# Minibinder design against an OsmC family protein

Target, an OsmC family protein from Enterobacterales: MQIQTANYDLVTTWQGGMASRTRCQSMTGDKRQSHVIDSDEPVALGGEGRAPGPQDLMLAAFNACMTAAFVQEAIGAGITLTHLDIEIMQETRGGSKILTY

Starting binder: MLTKEEKLLEIALRFLHIFAKDIDDVQKELFGEDDFKTKSRITATPDDDDKKITVEPTKYTGSDDDKDVLYEEIV

Structure prediction before any mutation:
């Protein structure tokens, strides 16, 4: 089995207001992938609500990672799945302190 | 010997424990002393059974008093 190296290069560019755009470039072996992820804050937090916020993206990344890992473990245990949902429920207070002057 | 449902439960409990702690730790570092309460639920159904496995902690908080989190097995 050949060991593959994966490289990731992400650049996030401010789009005005609280909005951002991240250009994702990755290389696994000789295969390249390119994606764009937009983010904005909801109006209640000072944004325009035009894209998922950083909180949404962070939790979605954890869920995506857990989904891939769970499926891999199930396959390794000899289990085929017909359904898998992973749900995060979170309550936060205090707002975004990194945005405080 | 563990059934498929028991193996899925074991996997779900291990991942919920790991990720719930990691999520809480990262968000506390990024956002300071905010009150974060995070709960995760995994629902999975093996292909040879009509019953789904749902795992959810009964409570998860950032306090030491609440670290005795129970996970419910749902047949």
């Amino acid at each position: 089995m050949q060991i593959q190296t994966a490289n990731y290069d992400l650049v996030t560019t401010w789009q005005g207001g609280m909005a951002s755009r991240t250009r994702c470039q990755s290389m696994t072996g000789d295969k390249r992938q390119s994606h764009v992820i937009d983010s904005d804050e909801p109006v209640a937090l000072g944004g325009e609500g035009r894209a998922p916020g950083p909180q949404d993206l962070m939790l979605a990344a954890f869920n995506a990672c857990m989904t891939a890992a769970f499926v891999q473990e199930a396959i390794g245990a000899g289990i085929t799945l017909t359904h898998l949902d992973i749900e995060i429920m979170q309550e936060t207070r205090g707002g975004s302190k990194i945005l405080t002057y | 010997m563990l059934t498929k449902e028991e193996k899925l439960l074991e996997i779900a409990l291990r991942f919920l424990h790991i990720f719930a702690k990691d999520i809480d730790d990262v968000q506390k570092e990024l956002f300071g002393e905010d009150d974060f309460k995070t709960k995760s639920r995994i629902t999975a159904t093996p292909d040879d059974d009509d019953k789904k496995i749902t795992v959810e902690p009964t409570k998860y908080t950032g306090s030491d008093d609440d670290k005795d989190v129970l996970y419910e097995e749902i047949v």

All structures and effects on binding described here were computed, and none was tested experimentally.

## Candidate 1

Once Leu30 was changed to Ile, the binder was predicted to be neither tighter nor weaker. Leu30, in the binder's first helix, had rested against target Met58. Ile offered similar hydrophobic bulk, but the complex could not be modeled reliably enough to assign its contacts.

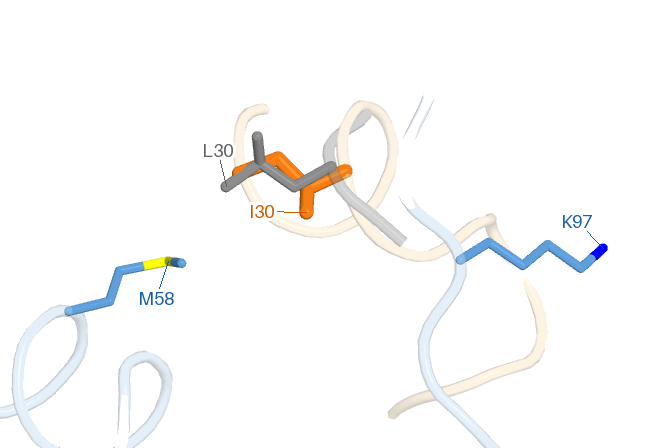
Leu30 to Ile near Met58 and Lys97, with the old side chain gray, the new one orange and target residues blue. These views use one predicted model apiece and draw its polar contacts as dashes; the text follows the consensus of the predictions, so the two can differ.

## Candidate 2

For Phe31 to Met with Ser40 to Ala, predicted affinity read flat. Helix residue Phe31 had contacted target Ile98, while Ser40, on the binder's first strand, had only grazed target Glu87 and Ile88. The new arrangement was uncertain, and the baseline stayed.

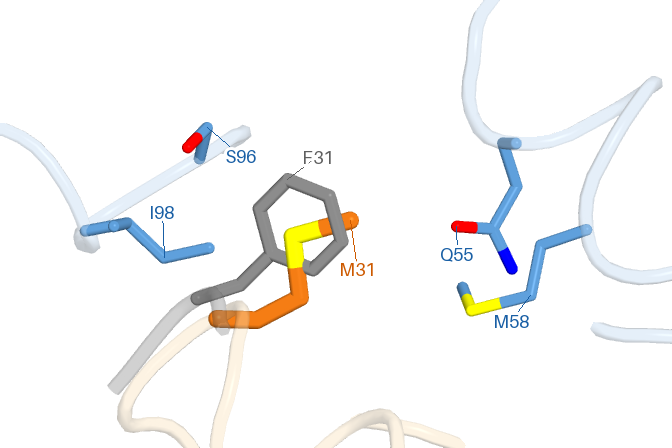
Phe31 to Met near target Gln55, Met58 and Ile98.

## Candidate 3

There was reason to expect that Asp34 to Gln with Arg41 to Lys would leave binding about the same. Loop residue Asp34 had scarcely reached the target. Strand residue Arg41 had formed both backbone hydrogen bonding and a salt bridge with target Glu87. Lys preserved the charge, but the model was too uncertain to show whether the bridge survived.

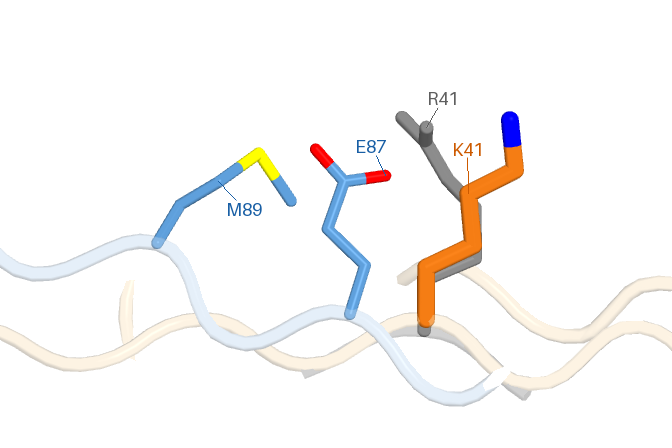
Arg41 to Lys near target Glu87 and Met89.

## Candidate 4

Phe19 to Asn with Gln27 to Ser seemed to enhance predicted affinity, and this became the baseline. Both sat in the first helix. Phe19 had touched target Phe62, Cys65 and Met66, whereas Asn reached only Met66. Ser27 kept the hydrogen bond to target Gln90 but gave up Gln55 and Met58.

Elsewhere, binder Ile23 gained contact with target Ile88, and binder Phe31 with target Pro54. Smaller side chains may have let the helix settle better, though neither change was tested alone.

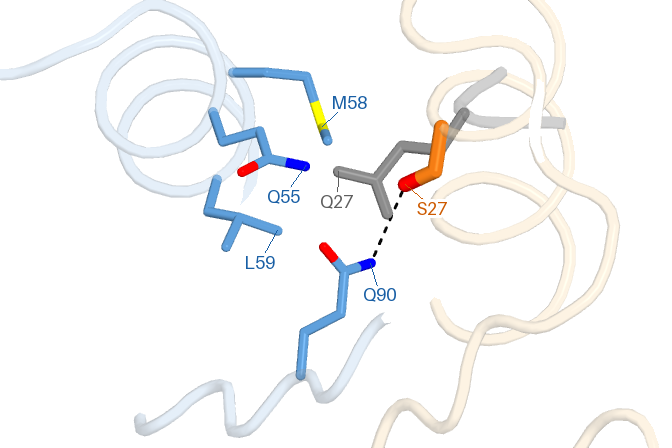
Gln27 to Ser near target Gln55, Met58 and Gln90.

## Candidate 5

Once Ser40 to Val and Val69 to Ser were introduced, the binder was predicted to be tighter, and both were carried forward. Where Ser40 had made only glancing contacts, Val packed against target Met66. Binder Asp35 also gained a salt bridge to target Arg93. Val suits strands and hydrophobic surfaces, making it a plausible contributor. Position 69, in the second helix, had no persistent target contact either way, but an indirect effect remained possible.

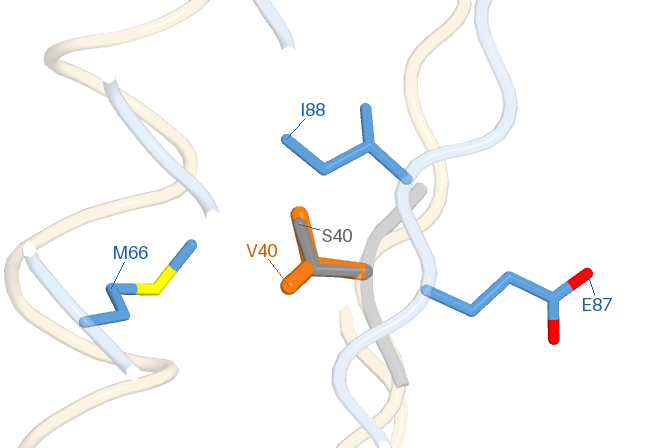
Ser40 to Val near target Met66, Glu87 and Ile88.

## Candidate 6

For Leu30 to Tyr with Asp47 to Thr, predicted affinity fell sharply. Tyr30 turned marginal contacts into packing with target Met58 and backbone bonding with Ile98. In its loop, Thr47 kept the backbone bond to target Thr80, added another hydrogen bond there and reached Thr82.

However, binder Phe31 lost target Pro54 and Met58, and the Asp35 salt bridge disappeared. The bulky Tyr may have displaced its neighbor, outweighing the local gains.

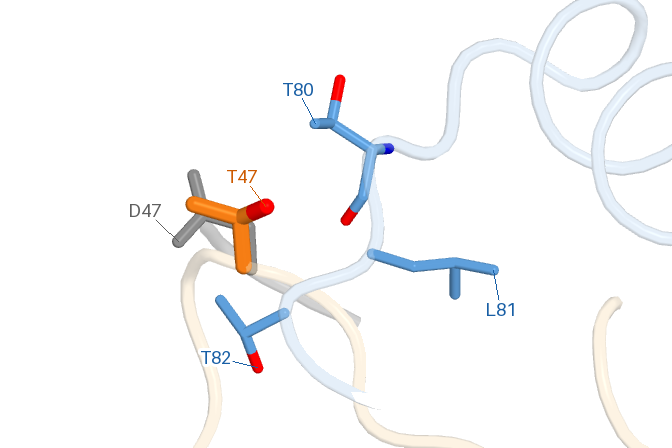
Asp47 to Thr near target Thr80, Leu81 and Thr82.

## Candidate 7

There was reason to expect that Ile11 to Ala with Ser27 to Gln would make binding much weaker. Helix residue Ile11 had covered target Phe70 and Glu73, and Ser27 had bonded to target Gln90. No dependable structure emerged. Ala probably left Phe70 less buried, although restoring the longer Gln could also have contributed.

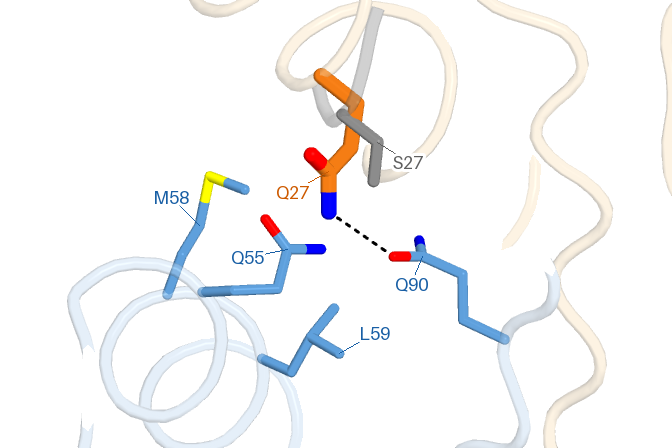
Ser27 to Gln near target Gln55, Met58 and Gln90.

## Candidate 8

Phe31 to Trp with Thr38 to Val seemed to diminish predicted affinity. Trp touched the same target residues as Phe: Pro54, Gln55, Met58 and Ile98. On the strand, Val still lay against target Gln90 but lacked the hydroxyl with which Thr had bonded to it. That loss offered a likely explanation, though the larger ring could have shared the cost.

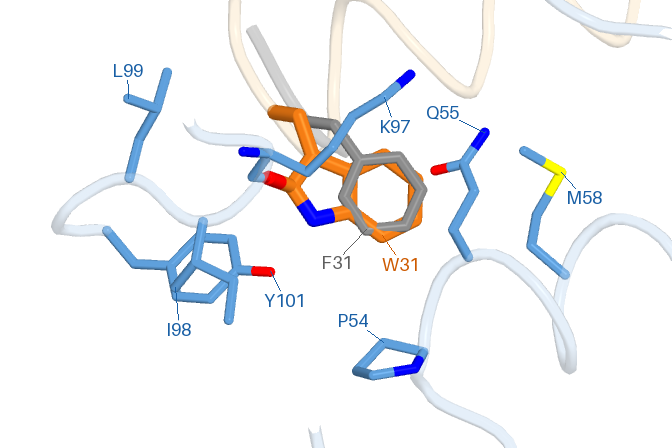
Phe31 to Trp near target Pro54, Gln55, Met58 and Ile98.

## Candidate 9

Once Lys7 to Tyr and Val40 to Ala were introduced, the binder was predicted to be weaker. Early in the helix, Tyr kept Lys7's contact with target Ile79, reached Ala77 and hydrogen bonded to Glu73. Ala40 lost Val's packing against target Met66. Binder Ile23 also lost target Ile88, and Asp35 lost target Arg93. Shrinking position 40 may have loosened the interface more than Tyr could compensate for.

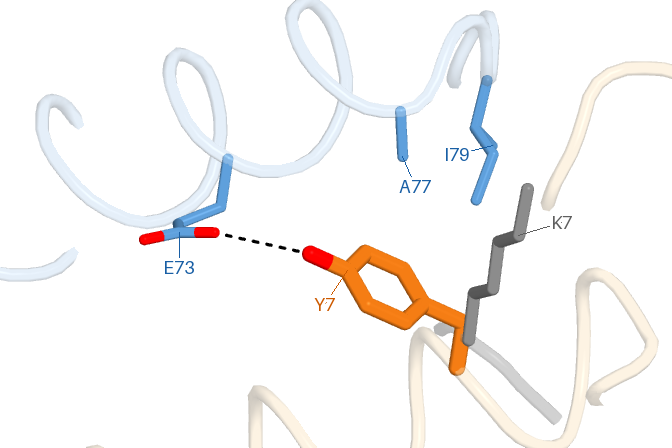
Lys7 to Tyr near target Glu73, Ala77 and Ile79.

## Candidate 10

For Lys7 to Arg with Ala44 to Lys, predicted affinity dropped steeply. Lys7 had leaned on target Ile79, and strand residue Ala44 on target Phe70. The new contacts could not be established. Arg was a conservative substitution, so a long, charged Lys crowding the hydrophobic surface seemed the likelier problem.

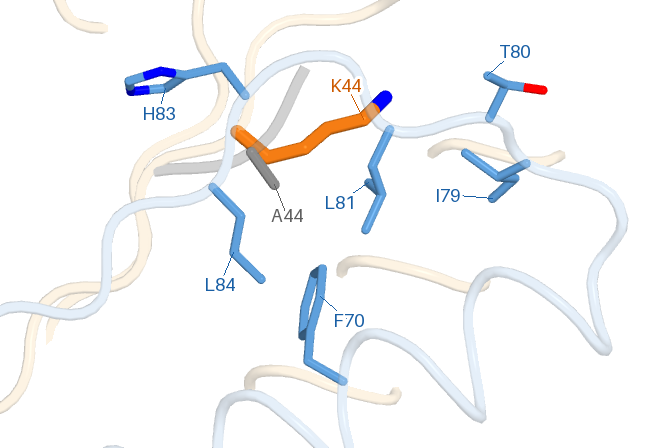
Ala44 to Lys near target Phe70, Leu81 and Leu84.

## Candidate 11

There was reason to expect that Phe31 to Ser with Ala44 to His would weaken binding greatly. The model gave no trustworthy placement. Ser removed the ring that had covered target Pro54, Gln55, Met58 and Ile98, while His added polar bulk where Ala had met target Phe70. Either could have been damaging.

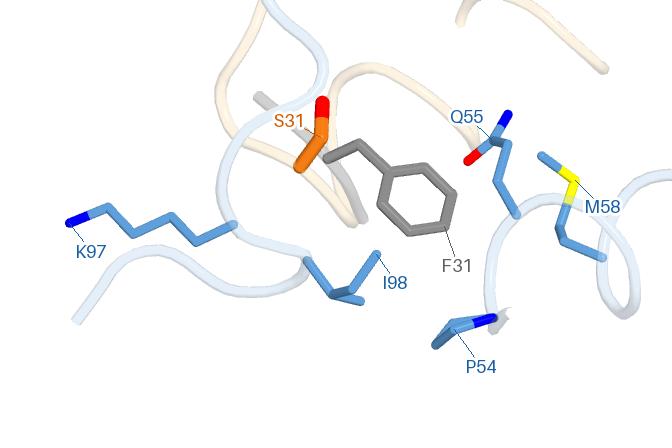
Phe31 to Ser near target Pro54, Gln55, Met58 and Ile98.

## Candidate 12

Arg14 to Ile with Ala44 to Asp seemed to diminish predicted affinity severely. Ile could not reproduce the salt bridge from helix residue Arg14 to target Glu73, and Asp would bring a charge to the site beside target Phe70. With the binding geometry unresolved, both explanations remained inferences.

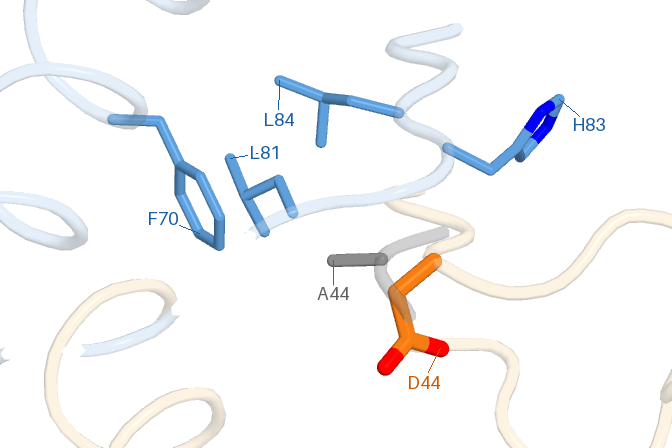
Ala44 to Asp near target Phe70, Leu81 and Leu84.

## Candidate 13

Once Glu33 was changed to Leu, the binder was predicted to be much tighter, giving a new baseline. In the loop between helix and strand, Glu had brushed target Arg93, while Leu only skimmed target Gln55, Gln90 and Thr92. These faint contacts hardly explained the gain.

Elsewhere, binder Asp35 gained backbone bonding with target Arg93, and Val40 now packed against target Ile88. Leu may have helped the loop align the strand with the target.

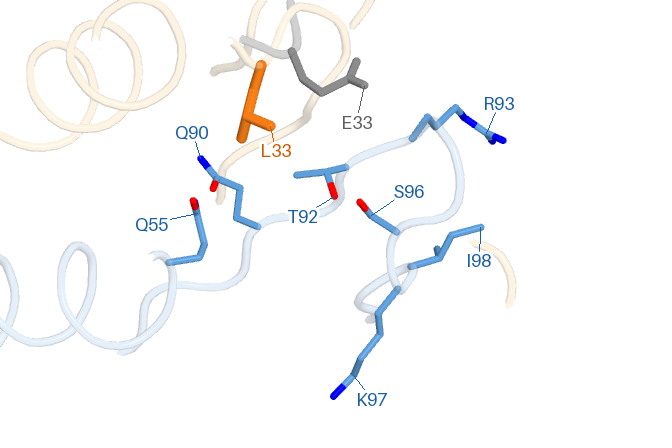
Glu33 to Leu near target Gln55, Gln90, Thr92 and Arg93.

## Candidate 14

For Lys37 to Glu, predicted affinity was far lower. This strand position kept its backbone bond to target Glu91 and gained a salt bridge to Arg93, but now held a negative charge close to Glu91. Binder Ala12, Val40 and Asp47 lost contact with target Phe70, Ile88 and Thr82, respectively. Repulsion plausibly unsettled the fit despite the new bridge.

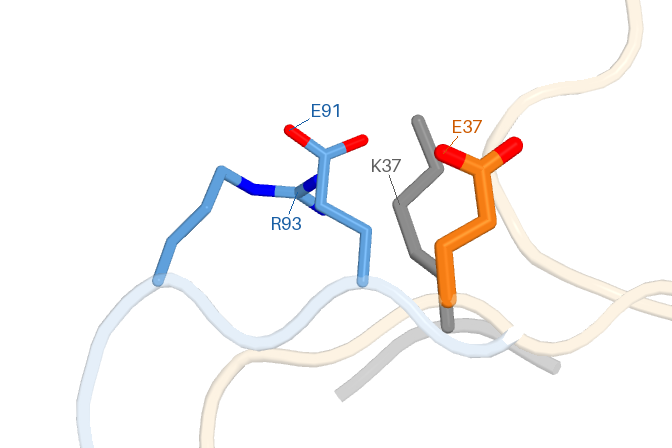
Lys37 to Glu near target Glu91 and Arg93.

## Candidate 15

There was reason to expect that Leu33 to Gln with Asp47 to Arg would make binding far weaker. Gln made firmer contact with target Thr92, and Arg retained Asp's contacts with target Thr80 and Thr82. Yet binder Ala12, Phe15 and Val40 lost packing against target Phe70, Met66 and Ile88, respectively. Returning position 33 to a polar residue may have undone Leu's benefit, but the charge reversal at 47 could also have mattered.

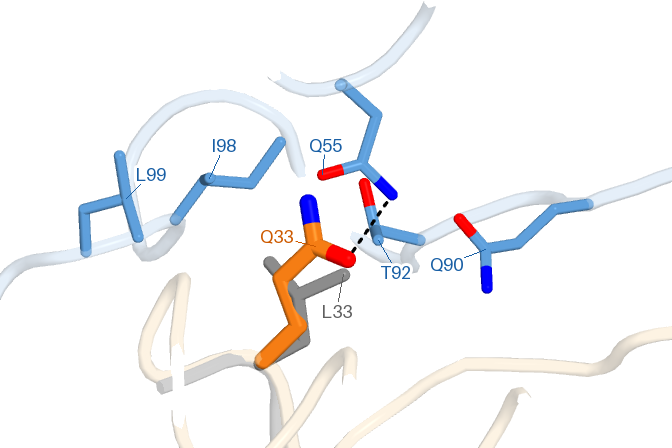
Leu33 to Gln near target Gln55, Gln90 and Thr92.

## Candidate 16

Changing the binder's own Glu73 to Lys seemed to leave predicted affinity intact. Neither side chain made lasting target contact from this loop, consistent with its tolerance of either charge. The baseline stayed.

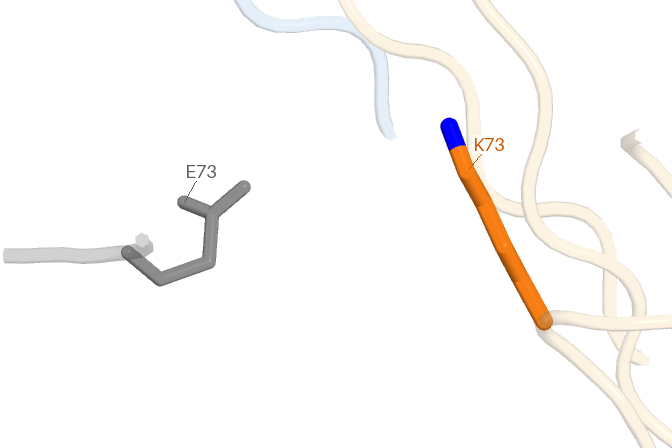
Binder Glu73 to Lys, with the old binder overlaid on the new pose and no target residue close enough to draw.

## Final design and what the target favors

Candidate 13 was the best overall, carrying Phe19 to Asn, Gln27 to Ser, Glu33 to Leu, Ser40 to Val and Val69 to Ser. Its interface was modeled confidently, and its predicted binding was far better than that of the starting binder.

Final binder: MLTKEEKLLEIALRFLHINAKDIDDVSKELFGLDDFKTKVRITATPDDDDKKITVEPTKYTGSDDDKDSLYEEIV

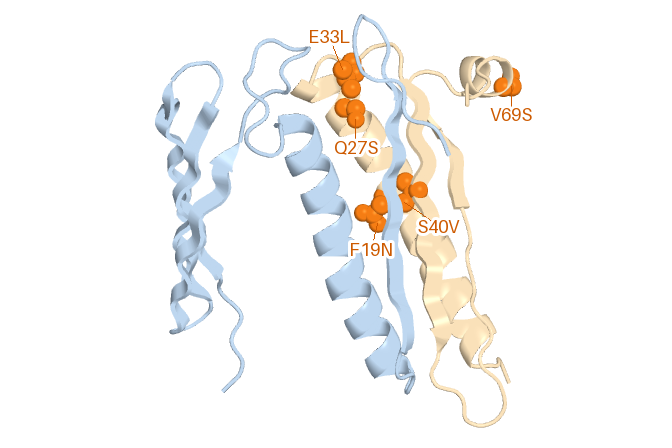
The final complex, with the target pale blue, the binder pale orange and side chains differing from the start as orange spheres.

The predictions favored a binder strand pairing with the target backbone from Thr80 to Arg93, alongside a helix covering the target's hydrophobic surface. Binder Leu8, Ile11, Ala12, Phe15, Ile42 and Ala44 supplied nonpolar contacts around target Phe70. Ile23 and Val26 covered target Phe62, Val40 met target Ile88, and Phe31 lay against target Pro54 and Met58.

The favored polar contacts were hydrogen bonds from binder Ser27 and Thr38 to target Gln90, and salt bridges from binder Arg14 and Arg41 to target Glu73 and Glu87. Leu was preferred at binder position 33, and the smaller Asn19 and Ser27 were favored as a pair.

The clearest thing to avoid was a negative charge at binder position 37, beside target Glu91. Paired changes also argued, less directly, against large or charged residues at 44, extra bulk at 30, and shrinking 11, 31 or 40. New local contacts did not improve predicted binding when they came at the expense of packing elsewhere.